# Substitutions at the interface of a CesT minibinder

The target was the Tir chaperone protein CesT from Pseudovibrio: MQFSSAIQSSLEAFANNMKIPFSPQMDGSLSYLLSQSGELTFTPVEGGNSVVVSLGRTTTGDQNSANEALLSRAGFKPEIGTNLHTGKSKDGTLHLAVLYEAGQLSPAKLEQTVDYLIGELSSL

The starting design was a 67-residue minibinder: MVYQKGFKEKKDALEYMNENADKDAFVLFLNGKYFIFVGDDIKEVPLAAVKAEMTAKDSSDGEVVFN

Structure prediction before any mutation:
């Protein structure tokens, strides 16, 4: 699955601004290891007309206290103008994710979103 | 397999997540309700949450419908 042209344009501009490669994997996704923040992933959904922006980080903390935090952090966030979704893998990785449609996306929005996810995930 | 359950109260959603601590879990908070998706593969769980969010956006009153 490939991103639509509009989303791809925004992602290419974002990658260029951040001086990181635009190198989609076989499934069309982009993945970046952020050394102190976790794995940043951009996943095409709905035939490439939407993108999931997600950040995942392994934690050594108590998993039960993480569940309370994940529930508290989920929902609409004015800072990004959309819903924050939260998750946890059984291996202890915490995940934050947001969904954008092509009309909501710009390089500036992507930078805002990535900064937001880094801050939110670090506070977990 | 992804299983989903909705809760009005955070306490009940928390209890459900704690009971399924051996599973991957994903939280969607929409329209005042917690929707907890649990499964064995975290990649499937976010896709289910995306579908639920898009369904809610298409609804005229913003309701989320689950099967």
């Amino acid at each position: 699955m490939q991103f639509s042209s509009a989303i791809q344009s925004s992602l290419e501009a974002f990658a260029n601004n951040m001086k990181i490669p635009f190198s989609p994997q076989m499934d069309g996704s982009l993945s970046y290891l952020l050394s102190q923040s976790g794995e940043l992933t951009f996943t095409p959904v709905e035939g490439g007309n939407s993108v999931v922006v997600s950040l995942g980080r392994t934690t050594t903390g108590d998993q039960n206290s993480a569940n309370e935090a994940l529930l508290s952090r989920a929902g609409f966030k004015p800072e990004i103008g959309t819903n924050l979704h939260t998750g946890k893998s059984k291996d202890g990785t915490l995940h934050l994710a947001v969904l954008y449609e092509a009309g909501q996306l710009s390089p500036a929005k992507l930078e805002q979103t990535v900064d937001y996810l880094i801050g939110e995930l670090s506070s977990l | 397999m992804v299983y989903q359950k909705g809760f009005k109260e955070k306490k009940d959603a928390l209890e459900y997540m704690n009971e399924n601590a051996d599973k991957d879990a994903f939280v969607l908070f929409l329209n005042g309700k917690y929707f907890i998706f649990v499964g064995d593969d975290i990649k499937e769980v976010p896709l289910a949450a995306v579908k639920a969010e898009m369904t809610a956006k298409d609804s005229s009153d913003g309701e989320v419908v689950f099967n």

The binder's first helix lay against target Leu71, its second strand paired with the backbone of target Thr86 and Lys88, and its second helix covered the target sheet around His85 and Leu99. Below, three-letter names denote target residues unless assigned to the binder. All structures and binding effects were computed; none was measured.

## The two helices and the paired strand

The first mutant changed methionine 17, which touched Asn67 and Leu71, to tyrosine, and glutamate 53, hydrogen-bonded to Asn83 and His85, to arginine. Of the two designs, the parent sequence was by far the better predicted binder. Tyrosine also reached Leu70 and Lys88, and arginine bonded only to His85. These contacts did not explain so large a loss.

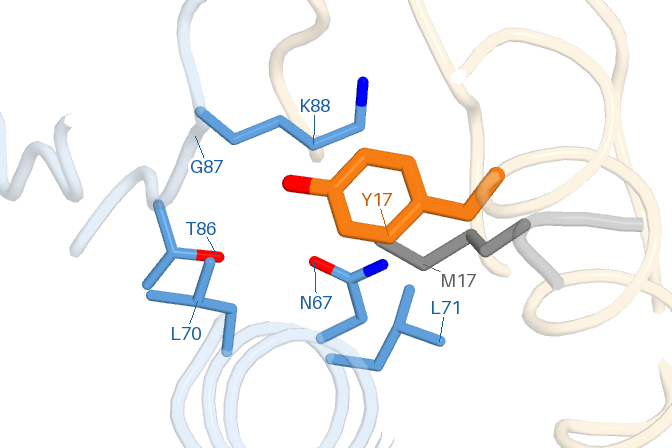
Methionine 17 to tyrosine near Leu71 and Lys88, with the old side chain gray, the new orange and target residues blue. Throughout, dashed lines are the polar contacts of just the one model drawn; only those that persist from model to model count as bonds in the text.

Aspartate 24 (beside Ser89 and Lys90) to glutamate and phenylalanine 26 (on His85 through Gly87) to leucine were combined with tyrosine 34 (on Leu71) to asparagine and glutamate 53 to glutamine. Together they greatly weakened predicted binding. No reliable pose emerged, possibly because two aromatic contacts were removed.

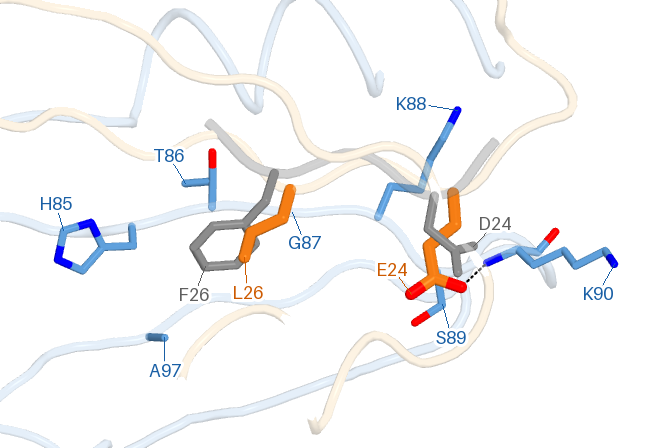
Phenylalanine 26 to leucine and aspartate 24 to glutamate, along His85 through Lys90.

Lysine 10, salt-bridged to Glu68, became isoleucine; asparagine 18, bonded to Asn67, became histidine; phenylalanine 26 became glutamine; and phenylalanine 29, on Ala74 and Gly75, became tyrosine. This mutant was predicted to grip far less firmly. Its placement was uncertain, and losing the charge pair may have contributed.

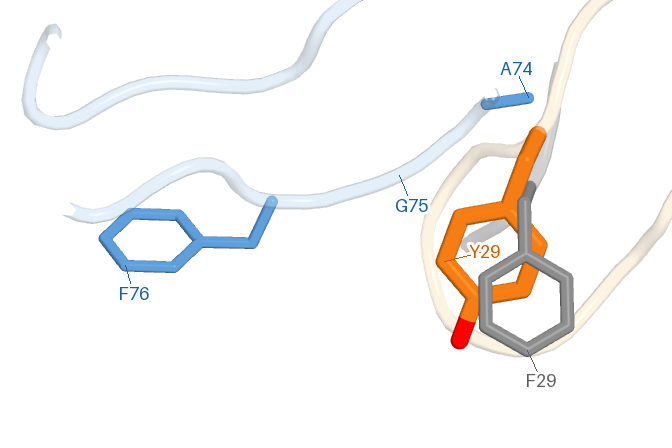
Phenylalanine 29 to tyrosine near Ala74 and Gly75, overlaid on the parent pose.

Alanine 13 (on Leu71) to glutamate and methionine 54 (on Glu46 and Leu99) to leucine accompanied aspartate 22 (grazing Lys90) to asparagine and leucine 28 (grazing His85) to phenylalanine. The prediction strongly favored the parent sequence. The mutant could not be placed confidently, perhaps because a charge suited hydrophobic Leu71 poorly.

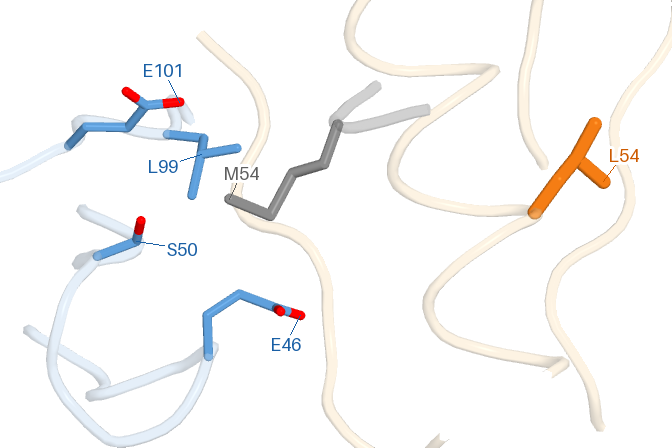
Methionine 54 to leucine near Glu46 and Leu99, overlaid on the parent pose.

Asparagine 18 to leucine was paired with valine 27 to tyrosine, replacing a side chain seated against Leu71 and Ala74. Predicted binding fell sharply. Leucine only brushed Asn64 and Asn67. Tyrosine kept the backbone bond to Thr86 but lay against Leu70 and Gly87, while binder Phe29 left Ala74 and Gly75, suggesting a displaced strand.

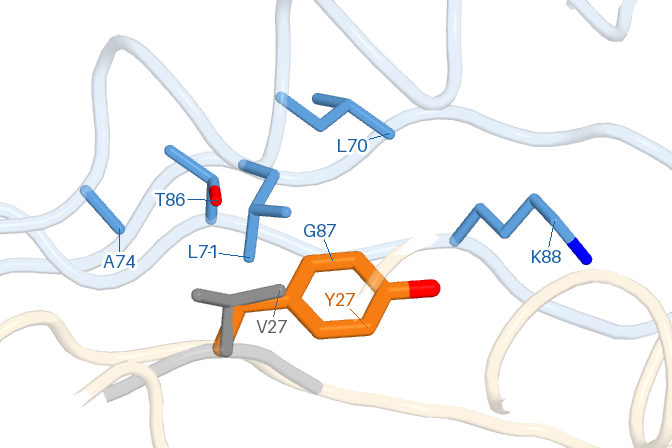
Valine 27 to tyrosine among Leu70, Leu71, Ala74 and Thr86.

Alanine 25, backbone-bonded to Lys88, became phenylalanine, alongside phenylalanine 26 to asparagine, leucine 28 to glutamine and leucine 47 (grazing Val45) to phenylalanine. The modelled grip was about as firm as before. Binder Phe25 met Leu70 and Lys88, while binder Gln28 met His85 and binder Phe47 met Thr43. These gains may have offset losing the ring at 26, where asparagine bonded to the Thr86 backbone.

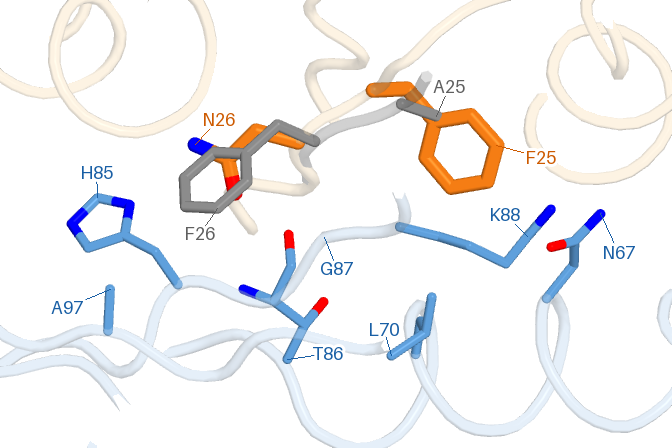
Alanine 25 to phenylalanine and phenylalanine 26 to asparagine, near Leu70, Thr86 and Lys88.

Alanines 13 and 25, facing Leu71 and Lys88 respectively, were both changed to leucine. The parent sequence was much the better predicted binder. Both positions kept their partners, but binder Lys10 lost its hydrogen bond to Ser72, and added packing at Ala97 and Val45 did not compensate. Since position 25 had accepted phenylalanine, crowding at 13 seemed the likelier cause.

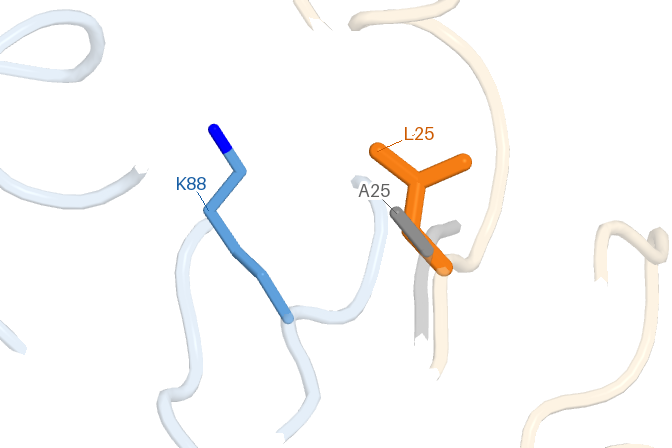
Alanine 25 to leucine beside Lys88.

Four hydrophobic contacts, spanning Leu71 and the His85 strand, changed together: phenylalanine 26 to methionine, valine 27 to lysine, phenylalanine 29 to arginine and tyrosine 34 to phenylalanine. Computed binding weakened greatly. No dependable pose remained, plausibly because two positive charges were ill suited to the nonpolar surface around Ala74.

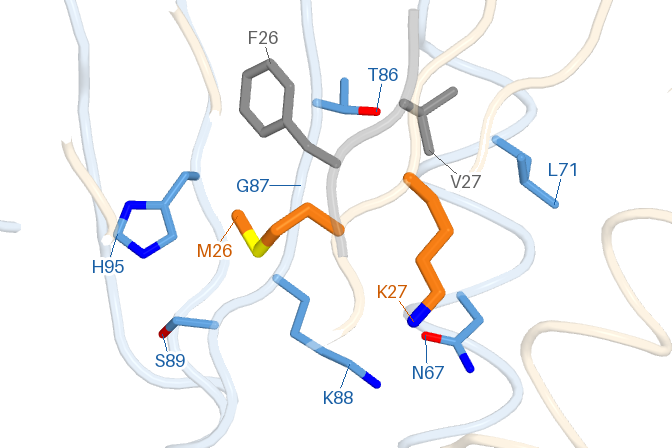
Valine 27 to lysine and phenylalanine 26 to methionine, near Leu71, Thr86 and His95.

## The Lys90 edge, the Leu71 patch and the sheet

Aspartate 22, at the fringe of Lys90, became serine, and glutamate 53, the partner of Asn83 and His85, became tryptophan. The mutant was expected to hold about as firmly as the parent sequence. Serine stayed peripheral, while tryptophan rested on Leu99, apparently trading hydrogen bonds for hydrophobic packing.

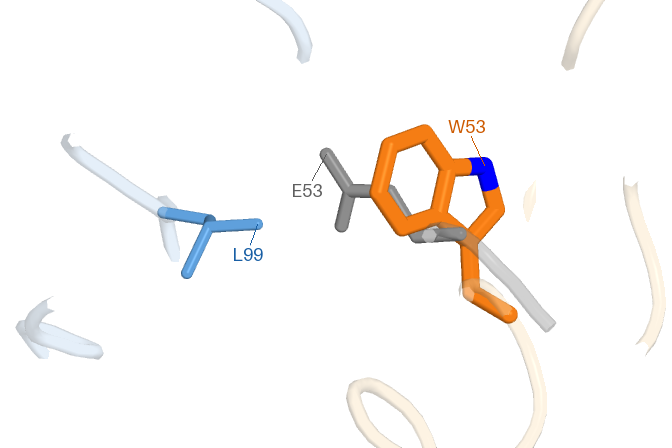
Glutamate 53 to tryptophan beside Leu99, with the parent overlaid on the mutant pose.

Alanine 13, against Leu71, was changed to tryptophan, together with aspartate 22 to lysine. Of the two designs, the parent sequence was predicted to bind far better. The mutant's pose was unresolved, consistent with limited room at 13, although repulsion from Lys90 was also possible.

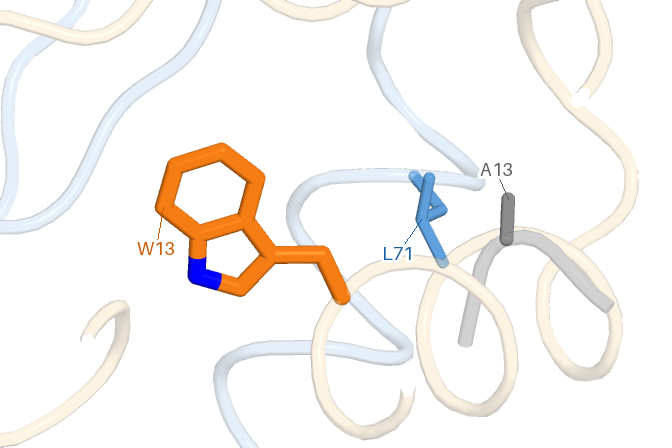
Alanine 13 to tryptophan beside Leu71, overlaid on the parent pose.

Phenylalanine 26 (on His85 through Gly87) to methionine was joined by methionine 54 (on Glu46 and Leu99) to lysine. Predicted binding was essentially unchanged. The new methionine retained His85 and Thr86, whereas lysine found no lasting partner, suggesting that binder Met54 had contributed little.

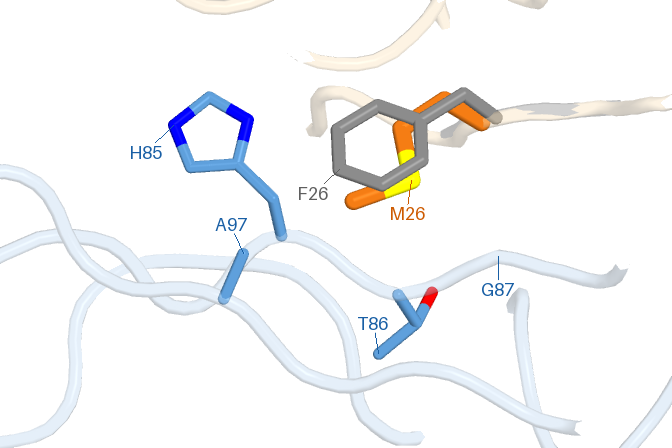
Phenylalanine 26 to methionine near His85, Thr86, Gly87 and Ala97.

Leucine 14, touching Asn67, Glu68 and Leu71, became phenylalanine, with alanine 25 to serine, valine 27 to methionine and noncontacting lysine 57 to leucine. The computed grip was far weaker. Phenylalanine added Asn64, methionine left Ala74 and reached Leu70 and Gly87, and binder Phe29 lost Gly75. Replacing valine may again have unsettled the strand.

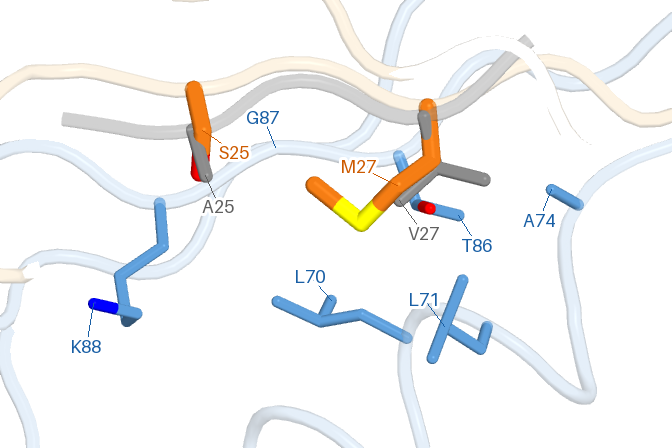
Valine 27 to methionine and alanine 25 to serine, near Leu71, Thr86 and Lys88.

Leucine 14 (on the Leu71 helix) to serine came with aspartate 22 (near Lys90) to phenylalanine. The parent sequence was the stronger predicted binder by a wide margin. No trustworthy pose was found, probably because small, polar serine could not replace leucine's packing.

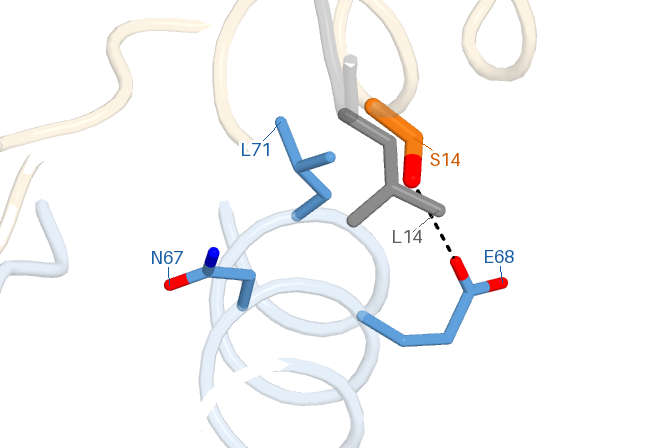
Leucine 14 to serine beside Asn67, Glu68 and Leu71.

Lysine 10, bonded to Glu68 and Ser72, became methionine, alongside aspartate 24 to tyrosine, isoleucine 42 (on His95) to tyrosine and valine 50 (on Leu99) to leucine. These substitutions weakened predicted binding. Positions 10 and 24 kept their packing but lost their polar bonds, position 42 disengaged, and leucine met Val52 and His85 instead. Any of these changes could have contributed.

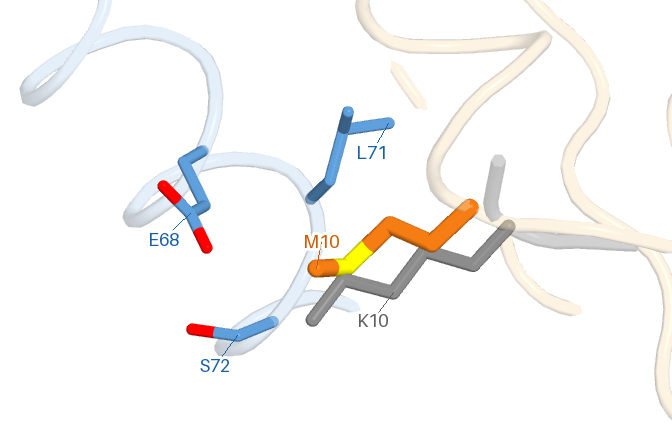
Lysine 10 to methionine beside Glu68, Leu71 and Ser72.

## The sheet around His85 and Leu99

Asparagine 18 (bonded to Asn67) to lysine, leucine 30 (grazing Asn83) to histidine and noncontacting alanine 49 to serine were combined with glutamate 53 (bonded to Asn83 and His85) to glutamine. This mutant was predicted to grip more firmly and became the parent sequence. Serine and glutamine both hydrogen-bonded to His85, while lysine and histidine made only glancing contact. Neutral polar partners for the His85 ring were a plausible source of the gain.

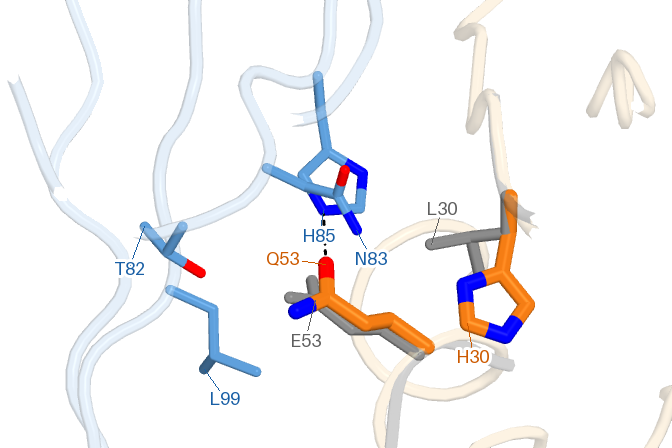
Glutamate 53 to glutamine and leucine 30 to histidine, near Asn83 and His85.

In this background, phenylalanine 26, now also reaching His95 and Ala97, became leucine, with valine 27 to asparagine, noncontacting lysine 43 to histidine and serine 49 to glutamine. The prediction heavily favored the parent sequence. Leucine retained only His85, and position 49 lost its bond. Asparagine added bonds to Thr86 but left Ala74, and binder Phe29 lost Gly75. The extra hydrogen bonding apparently could not replace nonpolar fit.

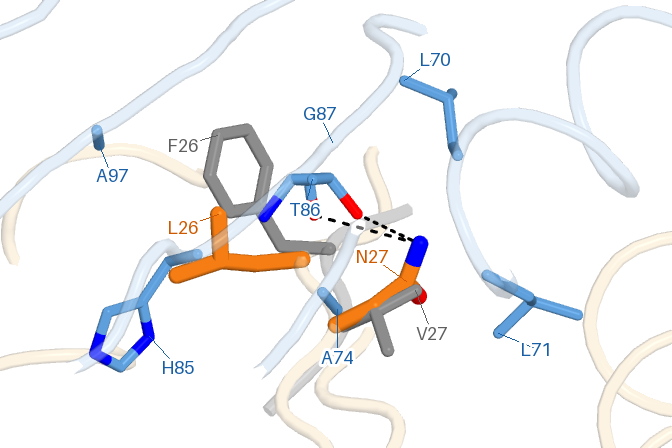
Valine 27 to asparagine and phenylalanine 26 to leucine, near Leu71, His85 and Thr86.

Proline 46, which lacked a steady partner, became methionine, and methionine 54, on Glu46 and Leu99, became phenylalanine. The pair greatly strengthened predicted binding and was carried forward. Methionine reached Val52 and Ala97, and phenylalanine lay on Leu99. Binder Asp24 and Lys43 gained salt bridges to target Lys90 and Asp27, respectively, and binder Gln53 bonded to Asn83. Fuller hydrophobic coverage may have seated the helix better.

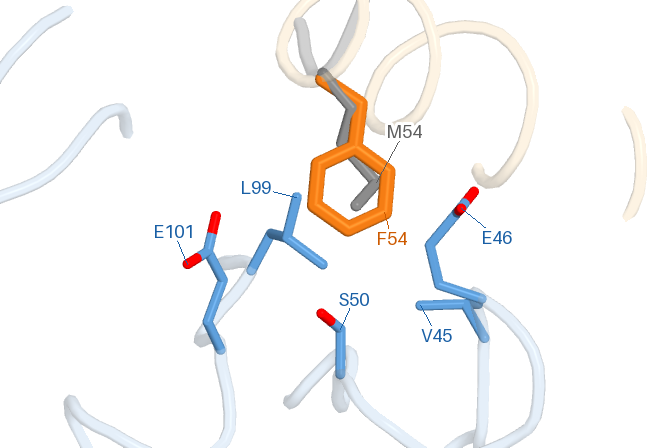
Methionine 54 to phenylalanine near Val45, Glu46 and Leu99.

Asparagine 31 to aspartate and lysine 51 to leucine altered two positions without persistent contacts. The mutant was predicted to hold about as firmly, and the parent sequence was retained. Aspartate stayed unengaged, and leucine touched Glu46, probably an unrewarding partner for a nonpolar side chain.

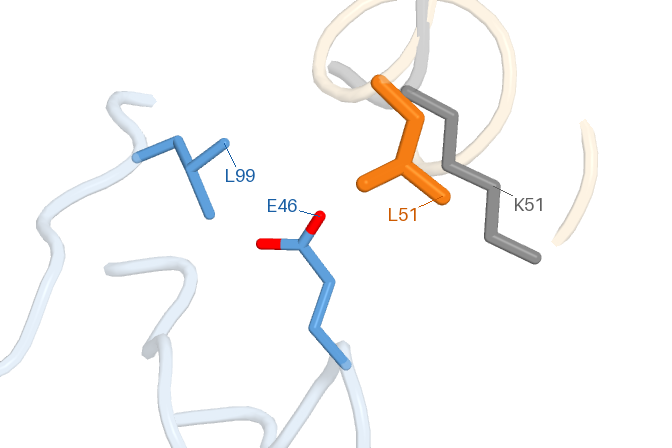
Lysine 51 to leucine near Glu46 and Leu99.

## The whole interface

The best design, predicted to bind far better than the start, carried binder residues Lys18, His30, Met46, Ser49, Gln53 and Phe54: MVYQKGFKEKKDALEYMKENADKDAFVLFHNGKYFIFVGDDIKEVMLASVKAQFTAKDSSDGEVVFN

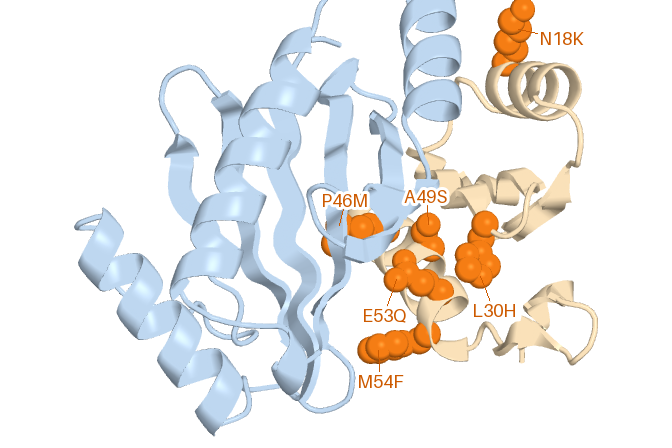
The final complex, with the target pale blue, the binder pale orange and substituted side chains as orange spheres.

Because every mutant combined substitutions, preferences at single positions remained inferences. Around target Leu71, the predictions favored a close nonpolar fit from binder Ala13, Leu14, Met17, Val27, Phe29 and Tyr34, beside a strand paired with target Thr86 and Lys88. Over the sheet, they favored hydrophobic side chains at binder positions 46 and 54, and neutral hydrogen-bonding ones at 49 and 53. Binder Lys10, Asp24 and Lys43 supplied complementary charges at the edges. The predictions disfavored mutants that enlarged position 13, replaced leucine 14 or valine 27, removed the charge at 10, or introduced charges against the nonpolar patch at target Leu71 and Ala74.